# Side-chain changes in a minibinder against a Chloroflexota DUF3892 protein

The binding site on this DUF3892 domain-containing protein from Chloroflexota posed a problem of mixed chemistry. Its strands carried three arginines and a phenylalanine, while its loops presented acidic groups, leucines, small side chains and exposed backbone. A binder had to cover the nonpolar parts while finding partners for the polar groups it shielded from water.

Target sequence: MAKKFDGVIEAVRYKNGQITIVRAFERRGATFSDRVLLDRKEFLERLKKGQRYVIGKRTELLASTFEVQEKSVQVLEQNGGEIISTRPDADHDELEQAPVF

Starting binder, a three-helix design of 85 residues: SILKELIILFFTLVELKFYARKQIEKYELKGNYKKVEKLKIYKEIFYKLIDELGEEYGIDVDSEYKEEVRKYVLYYFNIFKKFLN

The two are predicted to dock like this:
């Protein structure tokens, strides 16, 4: 049974092995936002508030349906810092199956 | 039923909202900023109507009836998107 998601990450940008920007759709009222760019700080703030982000894409002309991966993006504490990943055992930033832009 | 028709309206507005964004990007590239501003107004009206339907009738994008209404939504979307061209 899949939980509702608050955001869909359609693409990710890395610099020096770290996520710097994600391109996402975020829940806005009864629907989802237009595409927005979130930097690492903004994205971490969302995740730390408990908002659920999944990797996926918008299915155009199917009533705003998203094709999404089941795994949620997590924040992990490792090596004295924060890691953002879809893998629960990650030692580095990684959003599995997210296209790089 | 009236609920089904409201759900059709809701999802038609959602599709129009996303289409308006696509048209805004198109006209921004062309430098037609008058059209961009008009489209932004339409897009915000769509957001407002979507949220009013959500508040009044409890409809959101997670509706279990989404697939049932999809063909009607596509029909009306193709008619009304002409206002955004």
């Amino acid at each position: 049974m899949a939980k509702k998601f608050d955001g869909v990450i359609e693409a990710v940008r890395y610099k020096n092995g770290q996520i710097t920007i994600v391109r996402a759709f975020e829940r806005r009222g009864a629907t989802f936002s237009d595409r927005v760019l979130l930097d690492r700080k903004e994205f971490l703030e969302r995740l730390k508030k408990g908002q659920r982000y999944v990797i996926g894409k918008r299915t155009e002309l199917l009533a705003s349906t998203f094709e999404v991966q089941e795994k949620s993006v997590q924040v992990l504490e490792q090596n004295g810092g924060e890691i953002i990943s879809t893998r629960p055992d990650a030692d580095h930033d990684e959003l599995e199956q997210a296209p790089v832009f | 039923s009236i609920l089904k028709e409201l759900i059709i309206l809701f999802f038609t507005l959602v599709e129009l909202k996303f289409y308006a964004r696509k048209q805004i990007e198109k006209y921004e590239l062309k430098g037609n900023y008058k059209k961009v501003e008009k489209l932004k107004i339409y897009k915000e009206i769509f957001y407002k109507l979507i949220d009013e339907l959500g508040e009044e009738y409890g409809i959101d994008v997670d509706s279990e009836y989404k697939e049932e209404v999809r063909k009607y939504v596509l029909y009306y979307f193709n008619i009304f998107k002409k206002f955004l061209n």

All structures and outcomes described here were computed rather than measured. Each step was made on the running best and compared with it. Target residues are labelled as such, and all others belong to the binder.

Step 1. With Phe10Asn and Asp62Pro, the modelled interface deteriorated greatly. Phe10 in helix 1 had rested on target Ala30, and loop residue Asp62 had formed salt bridges with target Lys4 and Arg27. The variant could not be placed reliably. Losing either the nonpolar ring or the negative charge could have been responsible, as could proline's restriction of the loop.

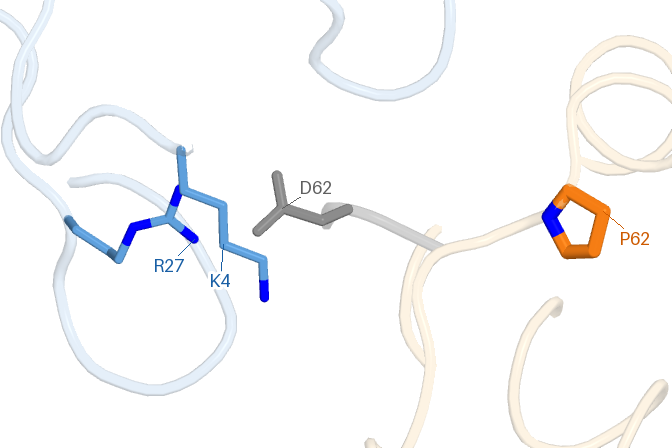
Asp62Pro, overlaid on the earlier pose near target Lys4 and Arg27, with the old side chain gray, the new one orange and target residues blue. These views use one predicted model apiece and draw its polar contacts as dashes; the text goes by what most predictions agree on, which may be fewer bonds.

Step 2. Arg21Gln and Ile50Met improved the modelled interface, and both were carried forward. Each kept its predecessor's partner: Gln21 in helix 1 lay against target Asp34, and Met50 in helix 2 against target Thr31. Elsewhere, Val14 reached target Ser64 and Tyr47 gained a hydrogen bond to target Asp34, while Lys17 left target Thr31. Flexible, unbranched methionine may have fitted more easily than isoleucine, but the gain could not be assigned to either mutation.

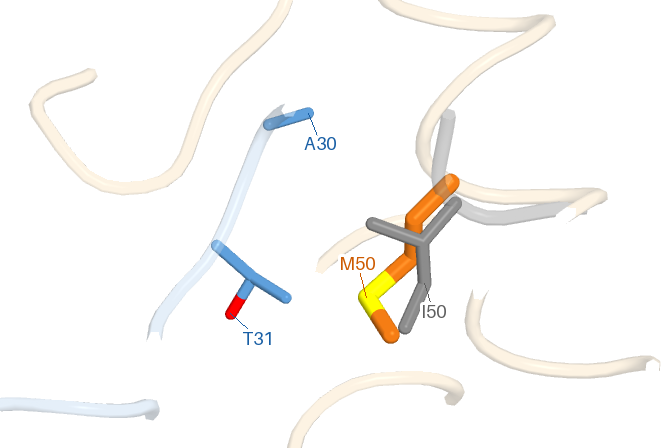
Ile50Met beside target Ala30 and Thr31.

Step 3. Phe11Leu and Phe18Leu, both in helix 1, made the modelled interface deteriorate sharply. Phe11 had covered target Ala63, and Phe18 had lain against target Phe25 and Arg58. No dependable binding pose emerged for the variant. Leucine is hydrophobic too, so the size or flat shape of at least one ring probably mattered.

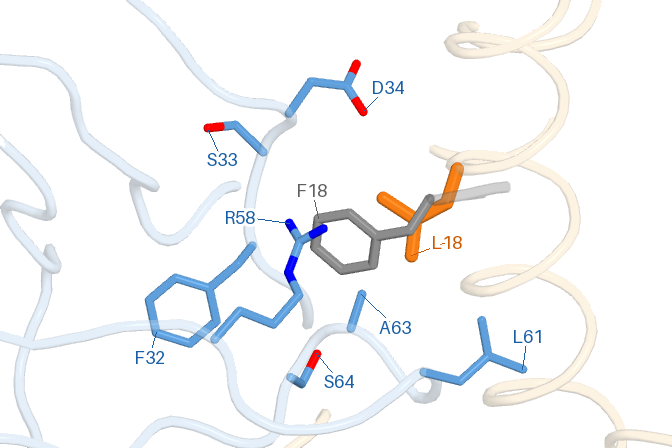
Phe18Leu among target Phe32, Asp34, Arg58 and Leu61.

Step 4. Gln21Asn together with Glu44Gln brought a large deterioration in the modelled interface. The shorter Asn21 still touched target Asp34, although Tyr47 lost its recently gained hydrogen bond to that residue. In helix 2, Glu44 had formed a salt bridge with target Arg28, whereas Gln44 found no lasting partner. Glutamine is close to glutamate in size, which suggested that this contact depended on charge.

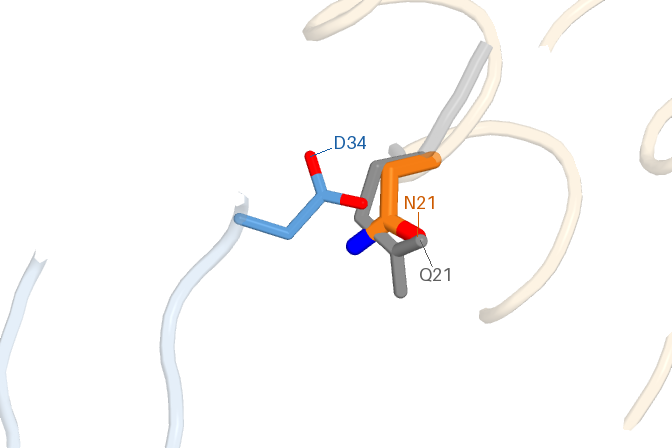
Gln21Asn next to target Asp34.

Step 5. After Glu15Pro and Tyr47Asn, the modelled interface deteriorated severely. Glu15 had paired with target Arg58 and hydrogen-bonded to the backbone of target Leu61 and Ala63. Tyr47 had leaned on target Arg28 and Thr31 while bonding to target Asp34. The variant's position was uncertain, but proline removes the charge and tends to distort a helix, and asparagine lacks tyrosine's reach and broad face.

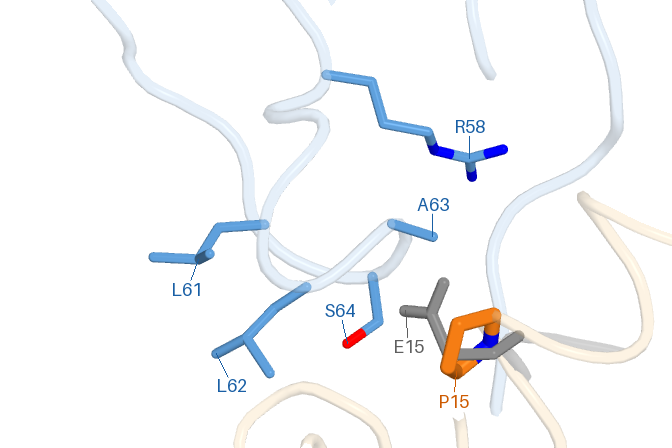
Glu15Pro with target Arg58 and the target loop from Leu61 to Ser64.

Step 6. The pair Phe18Asp and Met50Ala caused the modelled interface to deteriorate greatly. Asp18 made a salt bridge with target Arg58 and touched target Ala63, but gave up target Phe25. Ala50 no longer reached target Thr31 and only grazed target Ala30. Lys17 also lost its salt bridge to target Asp34. New charge pairs, including one between Asp60 and target Lys4, apparently did not repay these losses.

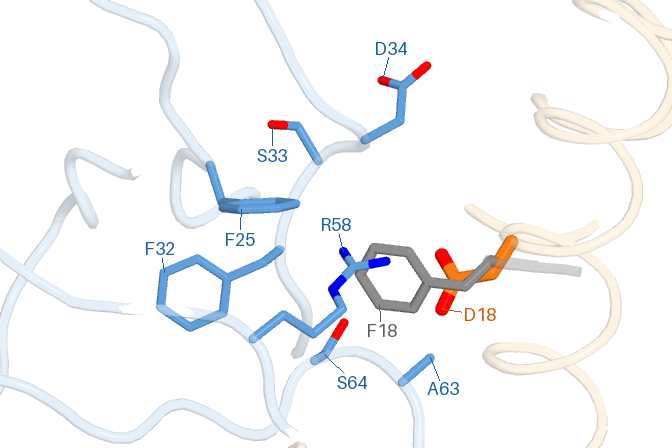
Phe18Asp surrounded by target Phe25, Asp34, Arg58 and Ala63.

Step 7. Lys17Tyr was combined with Lys66Phe, and the modelled interface deteriorated steeply. Lys17 in helix 1 had supplied both the salt bridge to target Asp34 and a hydrogen bond to the backbone of target Phe32. Loop residue Lys66 had merely brushed target Ala63, Ser64 and Thr65. Lys17 therefore had more to lose, but without a trustworthy pose the cause remained open.

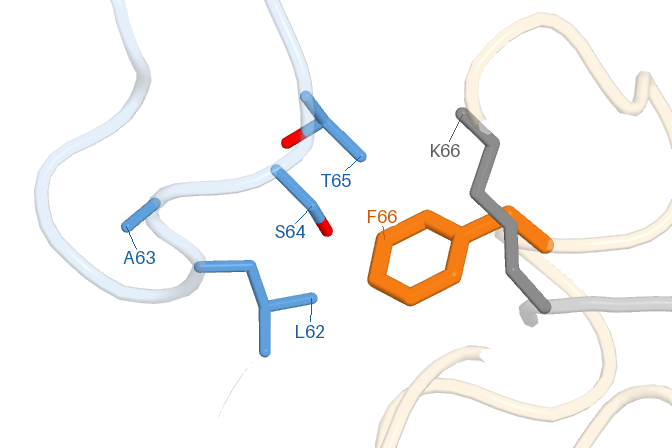
Lys66Phe alongside the target loop from Leu62 to Thr65.

Step 8. Phe18Glu and Glu44Lys led to a major deterioration of the modelled interface. Glu18 paired with target Arg58 but also sat near the negative target Asp34, and Lys17 ended up close to the positive target Arg58. With both charges nearby, position 18 seemed better suited to a neutral ring. Lys44, its charge now matching that of target Arg28, lost the salt bridge and made no stable contact.

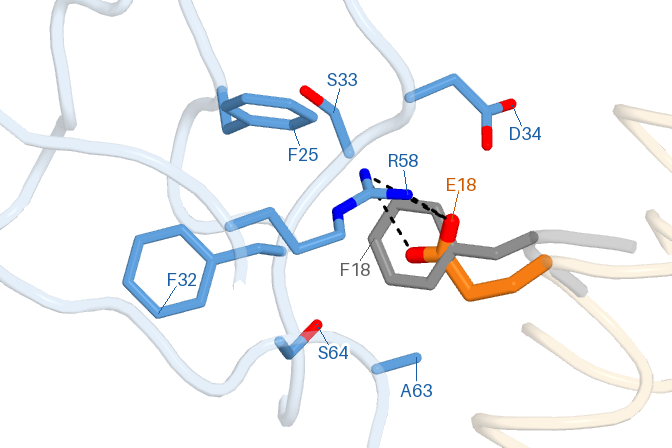
Phe18Glu with target Phe25, Asp34, Arg58 and Ala63.

Step 9. With Ile41Lys and Glu52Lys in helix 2, the modelled interface improved, and this variant became the running best. Neither position made a persistent contact with the target before or after, so the contacts did not explain the result. The added positive charge or an effect on the binder's own fold may have contributed.

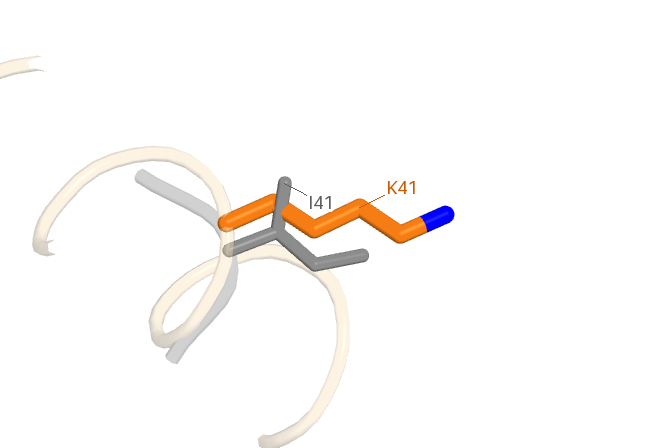
Ile41Lys, with no target residue near enough to be drawn.

Step 10. When Glu15Lys and Met50Ala were introduced, the modelled interface deteriorated heavily. Lys15 hydrogen-bonded to the backbone of target Glu60 and Leu61, but could not replace glutamate's salt bridge with target Arg58. Ala50 again fell short of target Thr31. Helix 2 also lost the bridge from Glu44 to target Arg28 and the bond from Tyr47 to the backbone of target Asp34, suggesting a wider shift in fit.

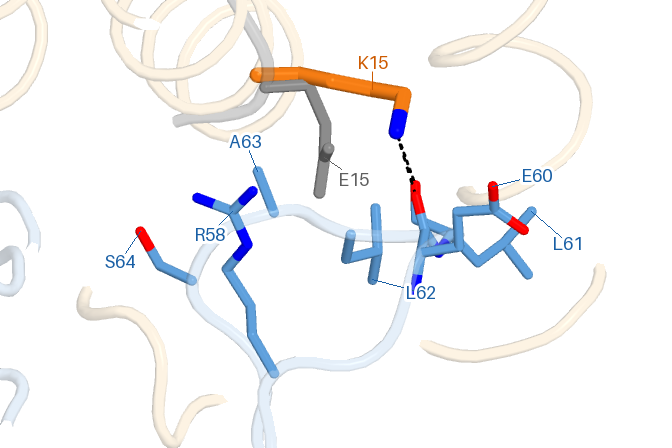
Glu15Lys near target Arg58, Glu60, Leu61 and Ala63.

Step 11. Phe11Tyr with Tyr47Leu produced a large deterioration in the modelled interface. Tyr11 stayed on target Ala63 but lost target Ser64. Leu47 only skimmed target Thr31, giving up tyrosine's contact with target Arg28 and its hydrogen bond to the backbone of target Asp34. The salt bridge from Glu44 to target Arg28 also disappeared, perhaps because the ring had helped position that arginine.

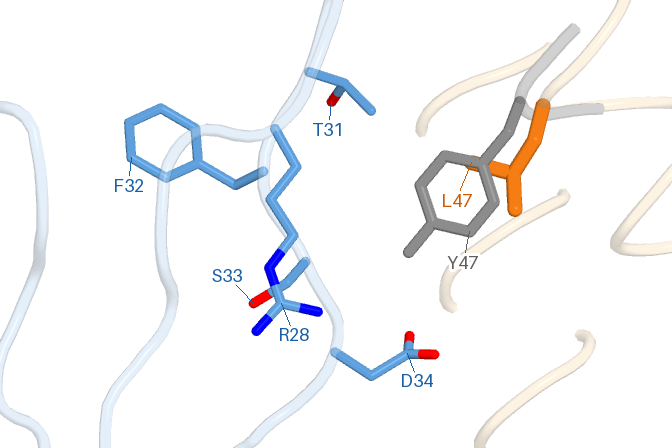
Tyr47Leu facing target Arg28, Thr31 and Asp34.

Step 12. Under Phe10Leu and Val61Thr, the modelled interface deteriorated sharply. Leu10 still covered target Ala30. In the binder's loop, Thr61 kept the backbone-to-backbone hydrogen bond with target Ala30 and added another bond to that backbone, but its packing moved from target Ala30 and Phe32 to target Ala63 and Ser64. Glu44 lost target Arg28, and Tyr47 lost target Thr31. The extra hydrogen bond seemingly did not offset this rearrangement.

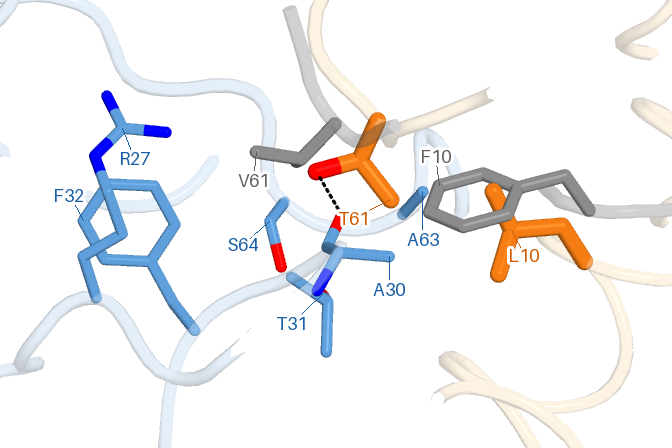
Val61Thr and Phe10Leu around target Ala30, Thr31, Phe32, Ala63 and Ser64.

Step 13. Phe18Asp, this time with Asp51Asn, made the modelled interface deteriorate greatly. Asn51 in helix 2 preserved the hydrogen bond to the backbone of target Ala30. Asp18 lost the ring's contacts with target Phe25 and Arg58 and lay near target Asp34, where repulsion would be expected. Neighbours in helix 1 were also disturbed: Glu15 lost its bridge to target Arg58, and Phe11 left target Ala63.

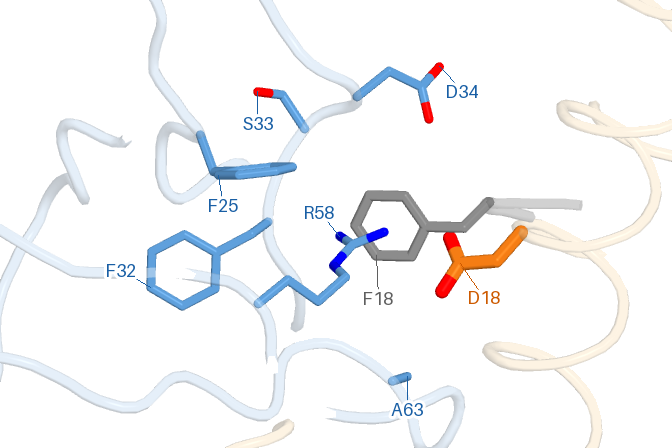
Phe18Asp amid target Phe25, Phe32, Asp34 and Arg58.

Step 14. Tyr19Glu and Asp51Asn gave a severe deterioration of the modelled interface. Position 19 in helix 1 had no regular target partner in either form, and Asn51 still bonded to the backbone of target Ala30. The losses lay elsewhere: Glu44 and Tyr47 both parted from target Arg28, and Tyr47 lost its bond to the backbone of target Asp34. Contacts at the mutated positions did not account for this.

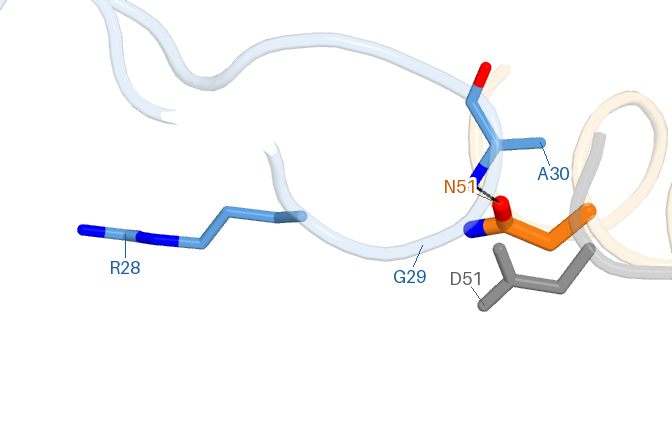
Asp51Asn beside target Arg28, Gly29 and Ala30.

Step 15. Following Phe18Gln and Gln21Lys, the modelled interface deteriorated by a wide margin. Lys21 touched target Asp34 as glutamine had, without forming a salt bridge. Gln18 lost target Phe25 and made only glancing contact with target Arg58, Ala63 and Ser64, while Glu15 lost its bridge to that arginine. Since glutamine is neutral, the result hinted that loss of the ring mattered even without charge repulsion.

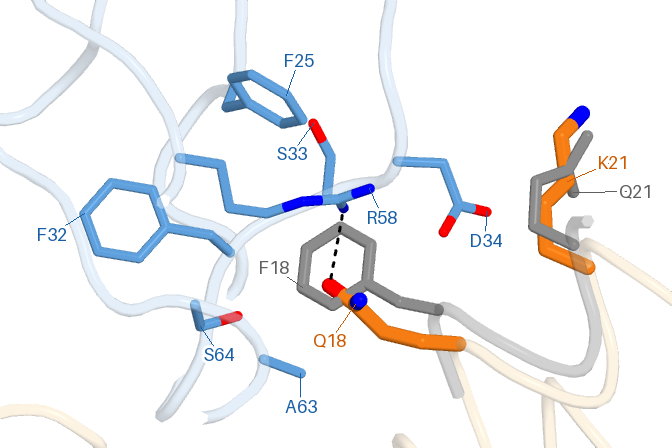
Phe18Gln and Gln21Lys with target Phe25, Asp34 and Arg58.

Step 16. Phe11Ile and Phe77Tyr left the modelled interface essentially unchanged, and neither was carried forward. Ile11 retained target Ala63, though not target Ser64, and Tyr77 in helix 3 rested on target Leu61 as phenylalanine had. Position 11 thus appeared not to require a ring, which made Phe18Leu the likelier, though unproven, cause of the loss in step 3.

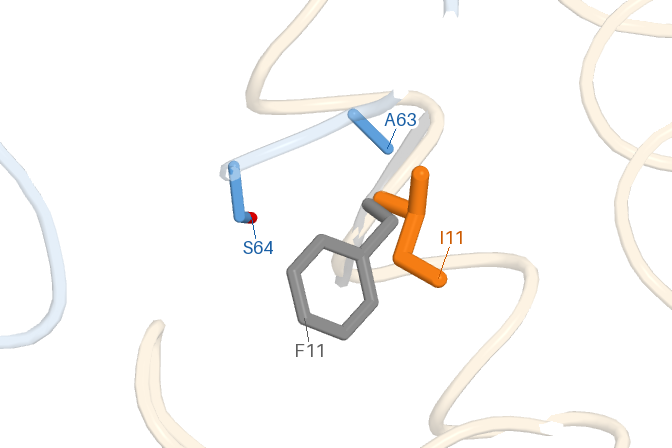
Phe11Ile next to target Ala63 and Ser64.

Step 17. With Val14Ile and Met50Phe, the modelled interface deteriorated. Ile14 in helix 1 kept target Ser64 and also reached target Thr31, against which Phe50 still lay. However, helix 2 lost polar links from Glu44 to target Arg28, and from Tyr47 and Asp51 to the target backbone. The two larger side chains may have crowded target Thr31 and displaced the helix.

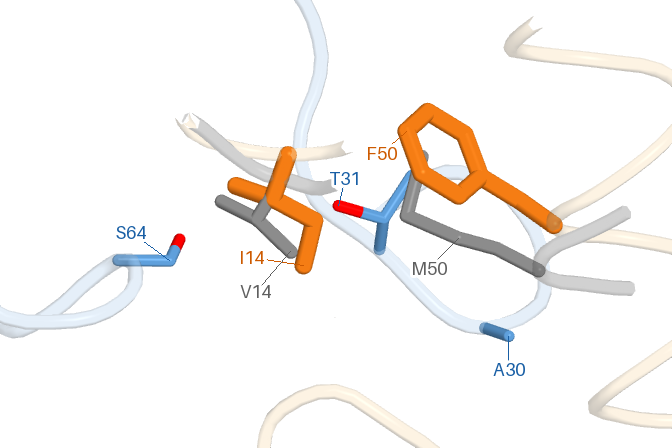
Val14Ile and Met50Phe near target Ala30, Thr31 and Ser64.

Step 18. Lys17His plus Leu74Val caused a large deterioration in the modelled interface. Val74 in helix 3 maintained contact with target Leu61. His17 scarcely reached target Asp34, losing both that salt bridge and the hydrogen bond to the backbone of target Phe32. Histidine is shorter than lysine and mostly uncharged at neutral pH, which plausibly explained those losses, although the smaller Val74 may also have had a cost.

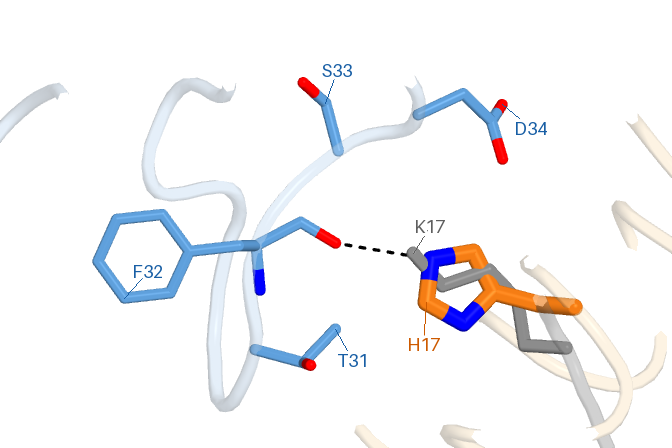
Lys17His alongside the target loop from Thr31 to Asp34.

The best design overall came from step 9 and carried Arg21Gln, Ile41Lys, Ile50Met and Glu52Lys. Its modelled interface was greatly improved over the start and was predicted with confidence.

Final binder sequence: SILKELIILFFTLVELKFYAQKQIEKYELKGNYKKVEKLKKYKEIFYKLMDKLGEEYGIDVDSEYKEEVRKYVLYYFNIFKKFLN

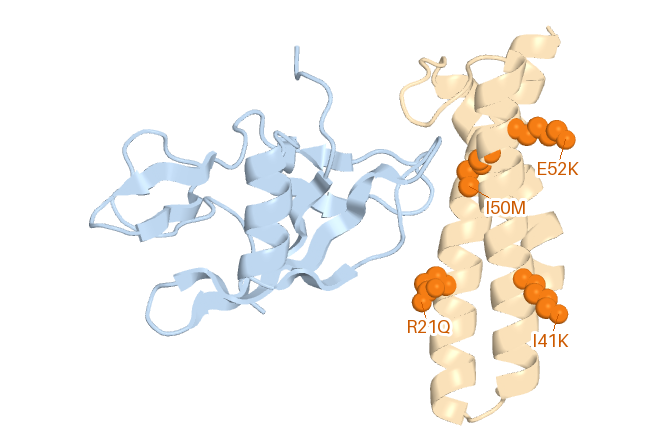
The whole final complex, with the target pale blue, the binder pale orange and side chains that differ from the start as orange spheres.

For this target, the predictions favored aromatic packing beside well-matched charges, although paired mutations left each position's importance a matter of inference. In helix 1, that meant Phe18 against target Phe25 and Arg58, an acidic Glu15 paired with that arginine, and a long, positive Lys17 reaching target Asp34. Helix 2 echoed the arrangement, with Tyr47 against target Arg28 and Glu44 supplying the opposite charge. A flexible Met50 on target Thr31 was favored together with a neutral Gln21 on target Asp34, as was the pair of lysines at 41 and 52 outside the contact surface.

The favored design also held the target loop around Ala30 with nonpolar Phe10 and Val61 and hydrogen-bonding Asp51. Asp62 met target Lys4 and Arg27, Lys43 met target Asp34, and Leu74 and Phe77 covered target Leu61. Isoleucine at 11 and tyrosine at 77 were tolerated together. The predictions disfavored designs with smaller or polar replacements for the rings at 18 and 47, lost or reversed charges at 15, 17 and 44, or alanine or phenylalanine at 50, even where a new salt bridge or hydrogen bond appeared in exchange.